# A nanobody against a yeast Mss4-like protein

Our target is an Mss4-like protein from Saccharomycetales, the budding yeasts, though the sequence may cover just one domain. The site we will look at combines exposed strands with neighbouring helices and loops, and it offers both hydrophobic and charged side chains.

Here is the target: MSYLTYEEAKDFENAILRCPFEKCNARLIKLLPALLETKTVITGAPEMTRESTQFFKVNDVWDFDNIGVLRPAELKTELSVVGPLAKVERLLICSDCDRGPLGFAGFKDDSETDVKKLSYFLSCESVLYDKQ

And here is the starting binder, a 124-residue nanobody: QVQLQESGGGLVQTGGSLRLSCKASGRTESIGEMAWSRQAPGKQREFVASIDWSDGSAYYSGSVKGRFTVSRDNAKETVYLQMNDLKPEDSAVYYCAARAETPSSDPEIITIYWGRGTQVTVSS

Residues are numbered sequentially along each chain, with no antibody numbering scheme. Every structure and every effect you will meet is computed, and none is measured. Each mutant is built on the best design so far, which we call the baseline, and is compared with it. All substitutions are in the binder.

## The CDR3 and CDR1 loops

We begin with Asp106→Val and Ile110→Tyr together in CDR3. The starting binder cannot be placed reliably on the target, so neither original residue has contacts we can trust. Carrying both substitutions, the binder is probably no different in strength from the baseline. Its position remains uncertain, and we leave the pair behind.

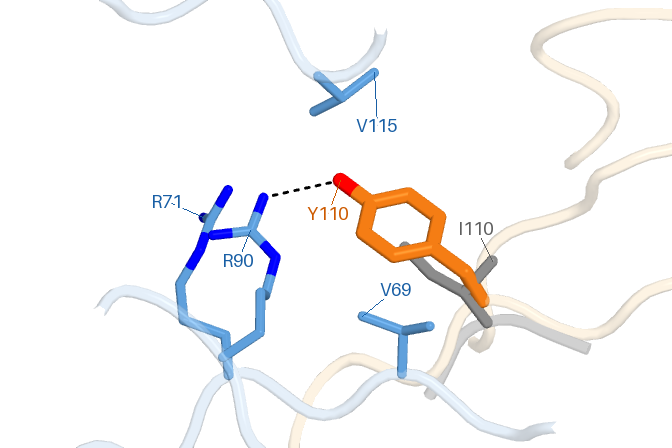
Ile110→Tyr near the target's Val69, Arg71, Arg90 and Val115, with the old side chain in gray, the new one in orange and target residues in blue. Only one of the repeated predictions is pictured each time, with dashes for its possible hydrogen bonds; the text goes by what most predictions agree on, which may be fewer bonds.

Next comes Ala35→Ser, which adds a hydroxyl to a small CDR1 residue, again with no known partner. This mutant should bind less tightly than the baseline, so alanine stays. With neither version convincingly docked, contacts cannot tell us why.

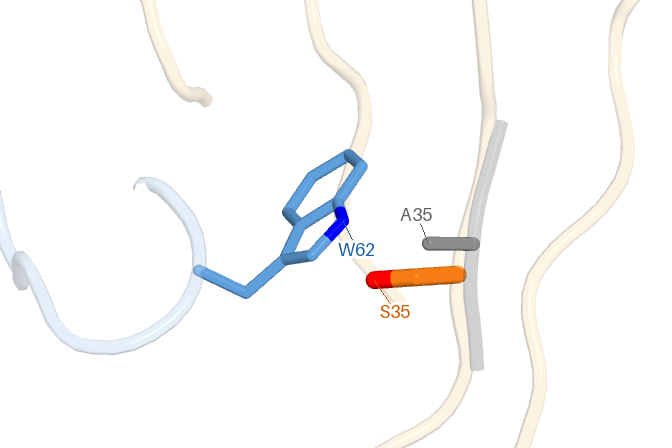
Ala35→Ser beside the target's Trp62.

Back in CDR3, Thr111→Lys replaces a short polar residue, also without dependable contacts, with a long, positively charged one. When we assess this mutant, its predicted binding is far stronger than the baseline's. We now have a credible complex. Lys111 packs against the target's Ser95, hydrogen-bonds to that residue's backbone and forms a salt bridge with Asp98. Lysine's reach and charge probably let it anchor CDR3 to this target loop. This becomes our baseline.

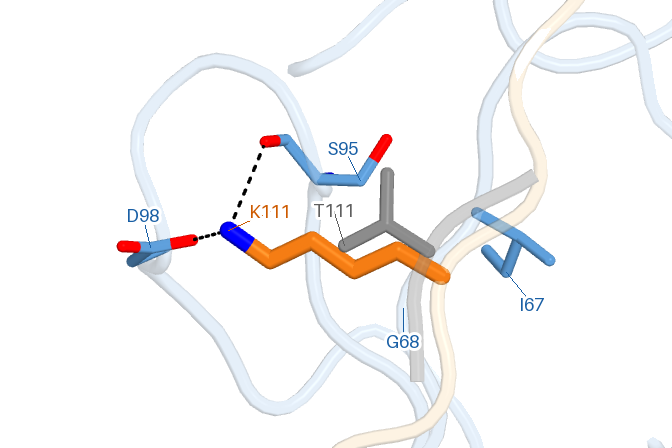
Thr111→Lys with the target's Ile67, Gly68, Ser95 and Asp98.

Now we pair Glu108→Asp with Lys111→His. Glu108 makes a backbone-to-backbone hydrogen bond with the target's Arg71, and Lys111 holds Ser95 and Asp98. In the presence of these substitutions, predicted binding appears diminished. Asp108 only grazes the target's Val69, Leu70 and Arg71. His111 keeps the Ser95 contacts but loses the salt bridge, as you might expect of a shorter, mostly uncharged side chain. Either loss could be responsible, and we keep Glu108 and Lys111.

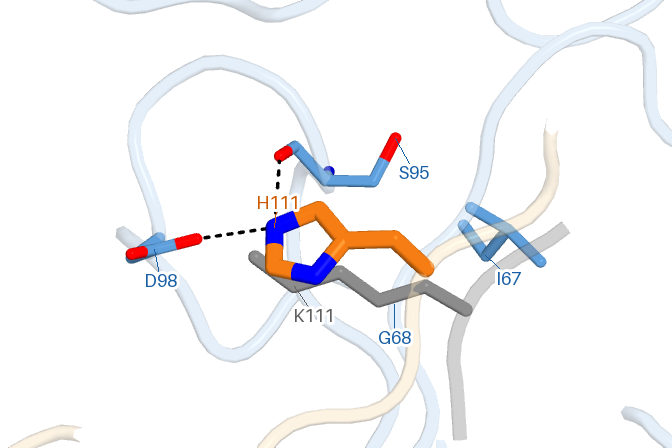
Lys111→His with the target's Ile67, Gly68, Ser95 and Asp98.

Asp106→Trp puts a large aromatic ring at a CDR3 position that has no consistent contact with the target. The substitution is predicted to be binding-neutral. The tryptophan does rest against the target's Pro72, but a contact at the rim of the site evidently need not add much. We stay with aspartate.

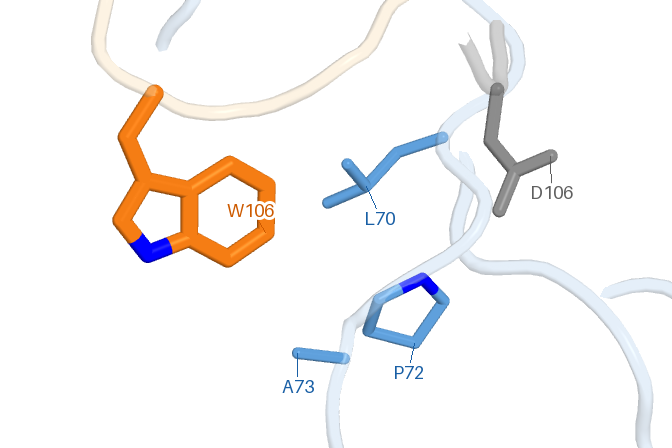
Asp106→Trp near the target's Leu70, Pro72 and Ala73, with the old binder superimposed on the new pose.

## Around the target's Trp62 and its neighbouring strand

Consider Arg99→Glu together with Ile112→Ser, both in CDR3. Arg99 lies against the target's Trp62. Ile112 packs against Val61 and Trp62, and its backbone hydrogen-bonds to that of Ile67. Carrying this pair, the binder is probably far weaker than the baseline. The model can no longer settle on a complex. A likely reading is that an acid and a small polar residue make poor cover for a hydrophobic patch, although we cannot divide the blame between them. Both are discarded.

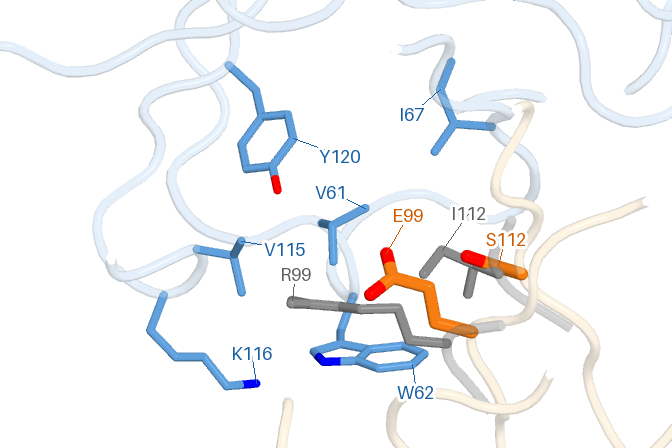
Arg99→Glu and Ile112→Ser with the target's Val61, Trp62, Ile67, Val115, Lys116 and Tyr120.

Ile109→Thr makes a smaller, more polar residue of a CDR3 side chain that sits against the target's Ile93. This mutant should bind about as well as the baseline. Threonine only brushes the target's Val69, Leu70 and Ile93, and elsewhere the binder's Tyr59 loses its packing on the target's Lys116. Neither contact seems essential, but with nothing gained we retain isoleucine.

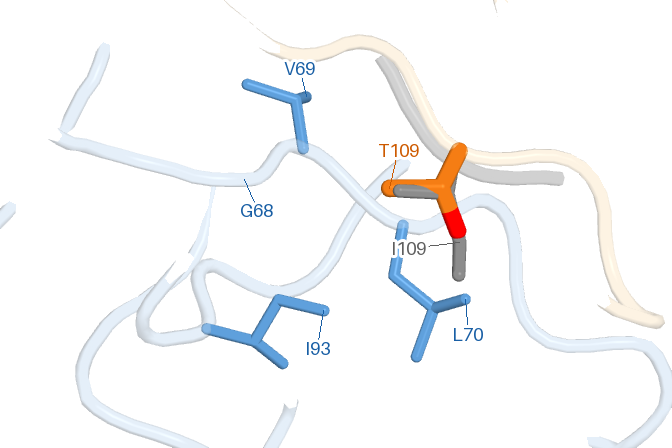
Ile109→Thr with the target's Gly68, Val69, Leu70 and Ile93.

Pro107→Ala removes a rigid ring from CDR3, one that makes only glancing contact with the target's Arg71. For this mutant, computed binding is on par with the baseline. Alanine finds no lasting partner, and the proline probably had little to lose. The baseline stands.

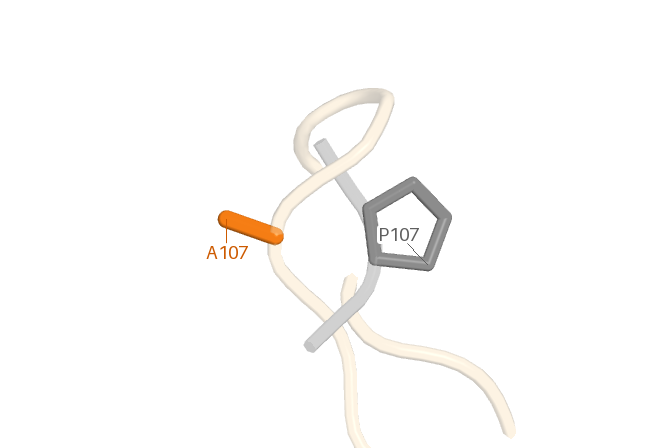
Pro107→Ala, with no target residue near enough to be shown.

Ile110→Glu puts a negative charge on a CDR3 residue whose backbone hydrogen-bonds to the backbone of the target's Val69. In its presence, predicted binding appears greatly enhanced. The backbone bond persists. Elsewhere, the binder's Arg99 gains packing on the target's Val61, while the binder's Trp114 loses its packing on Trp62. These shifts hardly explain so large an effect. The target's Arg90 is nearby, so a favorable charge environment is a possibility, but no salt bridge shows up. Glu110 joins Lys111 in the baseline.

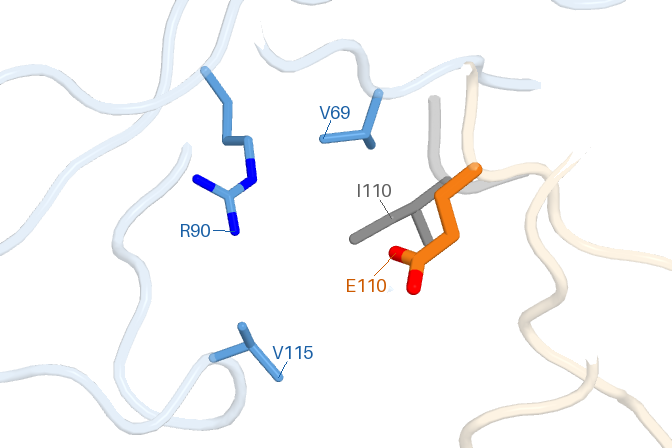
Ile110→Glu with the target's Val69, Arg90 and Val115.

## CDR2 and the target's Lys116

Over in CDR2, Tyr59→Trp enlarges an aromatic side chain that leans on the target's Lys116. We expect this one to be neutral for binding. Tryptophan packs on the same lysine, while the binder's Asp52 loses its salt bridge to it. Either ring can presumably accommodate the lysine's long side chain, and we keep tyrosine.

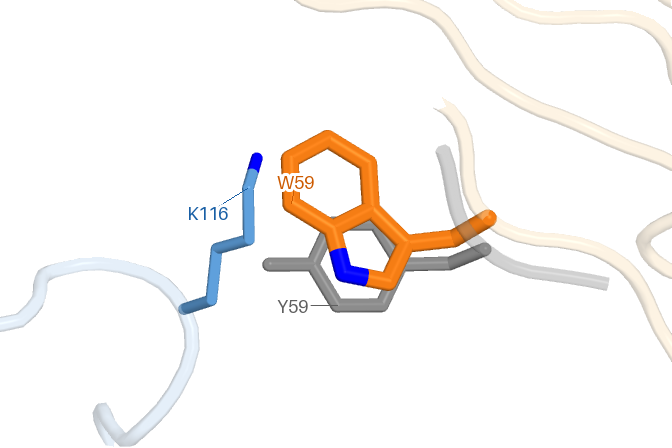
Tyr59→Trp beside the target's Lys116.

## The tip of CDR3

Glu108→Val removes the charge from a residue that, in the current baseline, only skims the target's Val69, Leu70 and Arg71. With valine here, the binder is probably neither stronger nor weaker. Val108 makes a backbone-to-backbone hydrogen bond with Arg71, which suggests that this position works through its main chain and does not need an acid. Glutamate remains.

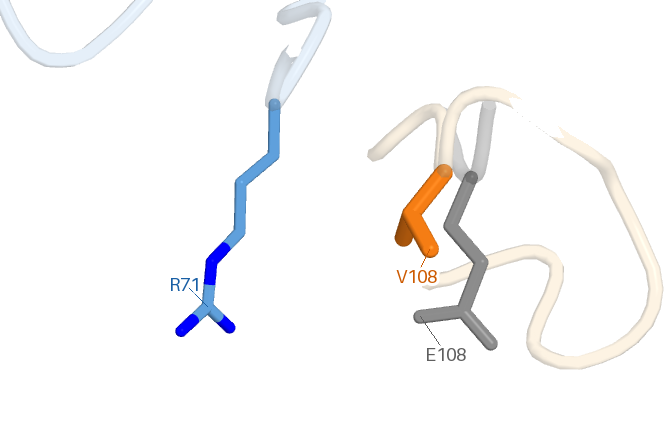
Glu108→Val beside the target's Arg71.

Next door we try Pro107→Phe, where the proline now packs against the target's Leu70. The mutant should bind about as tightly as the baseline. Phenylalanine meets the same leucine, so its extra bulk apparently finds nothing more to hold. We do not carry it forward.

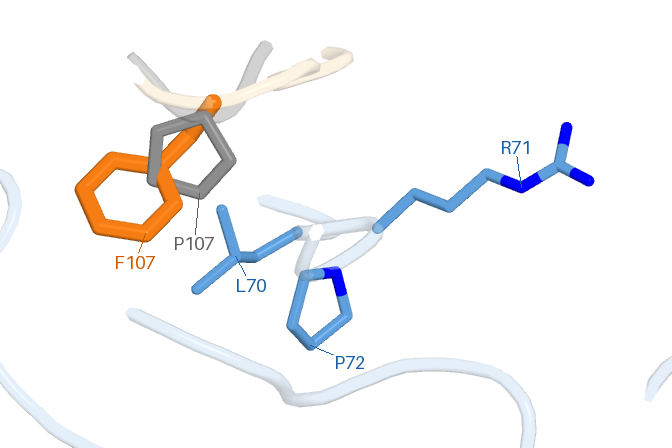
Pro107→Phe with the target's Leu70, Arg71 and Pro72.

Ser105→Ala takes the hydroxyl from a residue with no regular partner on the target. Here the modelled binding matches that of the baseline. Alanine has no regular partner either, as you would expect for a position outside the interface, and serine stays.

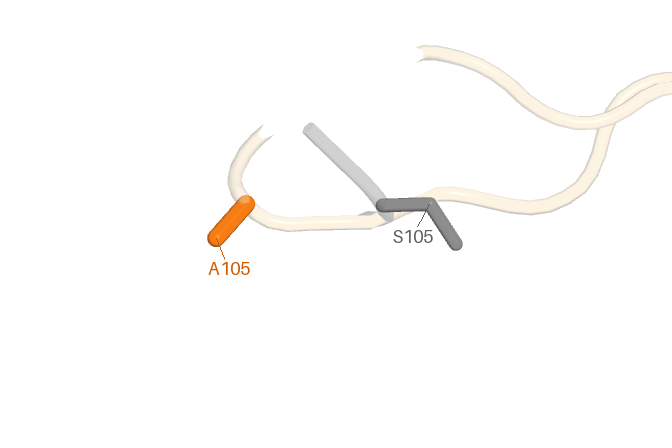
Ser105→Ala, with the old binder superimposed on the new pose and no target residue near enough to be shown.

## CDR3 against the target's Leu70, Val61 and Trp62

Now take Pro107→Gly together with Ile112→Leu. Pro107 rests on the target's Leu70, and Ile112 on Val61 and Trp62. With both substitutions present, predicted binding appears enhanced. Leu112 keeps those partners and also packs against the target's Phe64 and Ile67. Gly107 passes lightly along Leu70, Arg71, Pro72 and Ala73, and the binder's Asp106 takes up packing on Leu70. Leucine branches farther from the backbone than isoleucine and may fit the hydrophobic patch better, while glycine may let the loop relax. Neither is tested alone, so the credit goes to the pair, and both enter the baseline.

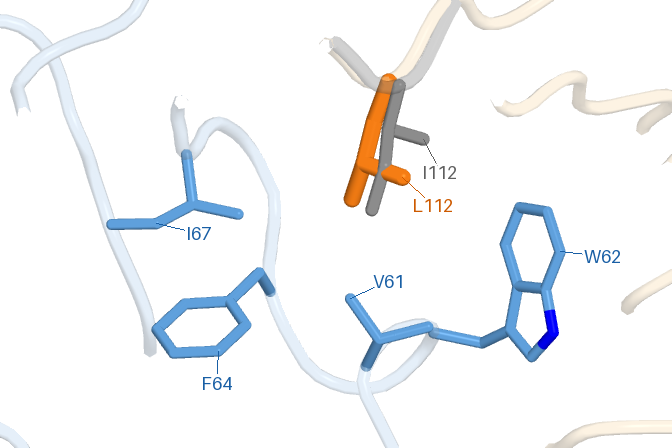
Ile112→Leu with the target's Val61, Trp62, Phe64 and Ile67.

Arg99→Leu removes the charge from a side chain that packs on the target's Val61 and Trp62 and hydrogen-bonds to Tyr120. The prediction is that this is binding-neutral. Leucine preserves the packing without the Tyr120 bond. The binder's Leu112 gains a backbone-to-backbone hydrogen bond with the target's Ile67, and the binder's Trp114 gains a hydrogen bond to the backbone of Phe64. Arginine's nonpolar stem may therefore matter more than its charge, though the new bonds could be offsetting a loss. We keep Arg99.

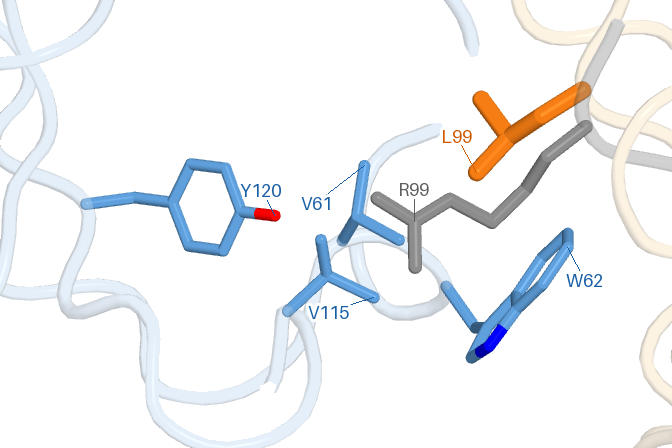
Arg99→Leu with the target's Val61, Trp62, Val115 and Tyr120.

## The interface as a whole

The best design carries Pro107→Gly, Ile110→Glu, Thr111→Lys and Ile112→Leu. It is predicted to bind far better than the starting nanobody, and its interface is modelled with confidence.

Here is its sequence: QVQLQESGGGLVQTGGSLRLSCKASGRTESIGEMAWSRQAPGKQREFVASIDWSDGSAYYSGSVKGRFTVSRDNAKETVYLQMNDLKPEDSAVYYCAARAETPSSDGEIEKLYWGRGTQVTVSS

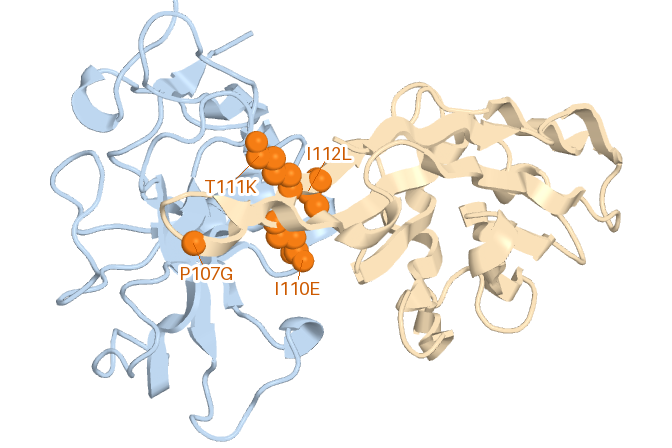
The whole final complex, with the target in pale blue, the binder in pale orange and the side chains that differ from the start as orange spheres.

So what does this target want? The predictions favor a CDR3 that runs along its exposed strand, with the backbones of binder residues 106, 108 and 110 bonding to the target's Ala73, Arg71 and Val69. They favor a long, positive side chain at binder position 111, reaching the target's Ser95 and Asp98, and glutamate over isoleucine at 110. Those are the substitutions with large predicted gains on their own.

They also favor nonpolar cover for the target's Val61, Trp62, Phe64 and Ile67. Leucine at binder position 112, accompanied by glycine at 107, provides it, helped by arginine or leucine at 99. The binder's Glu33, Ala35, Phe47 and Ala97 complete the packing around Trp62. Farther out, the binder's Glu33 forms a salt bridge with the target's Lys116, and the framework's Arg45 forms another with Asp65, though neither binder residue is varied here.

The predictions show little reward for extra bulk at binder positions 59, 106 or 107, and they tolerate the individual substitutions tried at 105, 108 and 109. What they advise against is serine at 35, at least in the starting binder, aspartate at 108 combined with histidine at 111, and above all glutamate at 99 combined with serine at 112, facing the target's hydrophobic patch.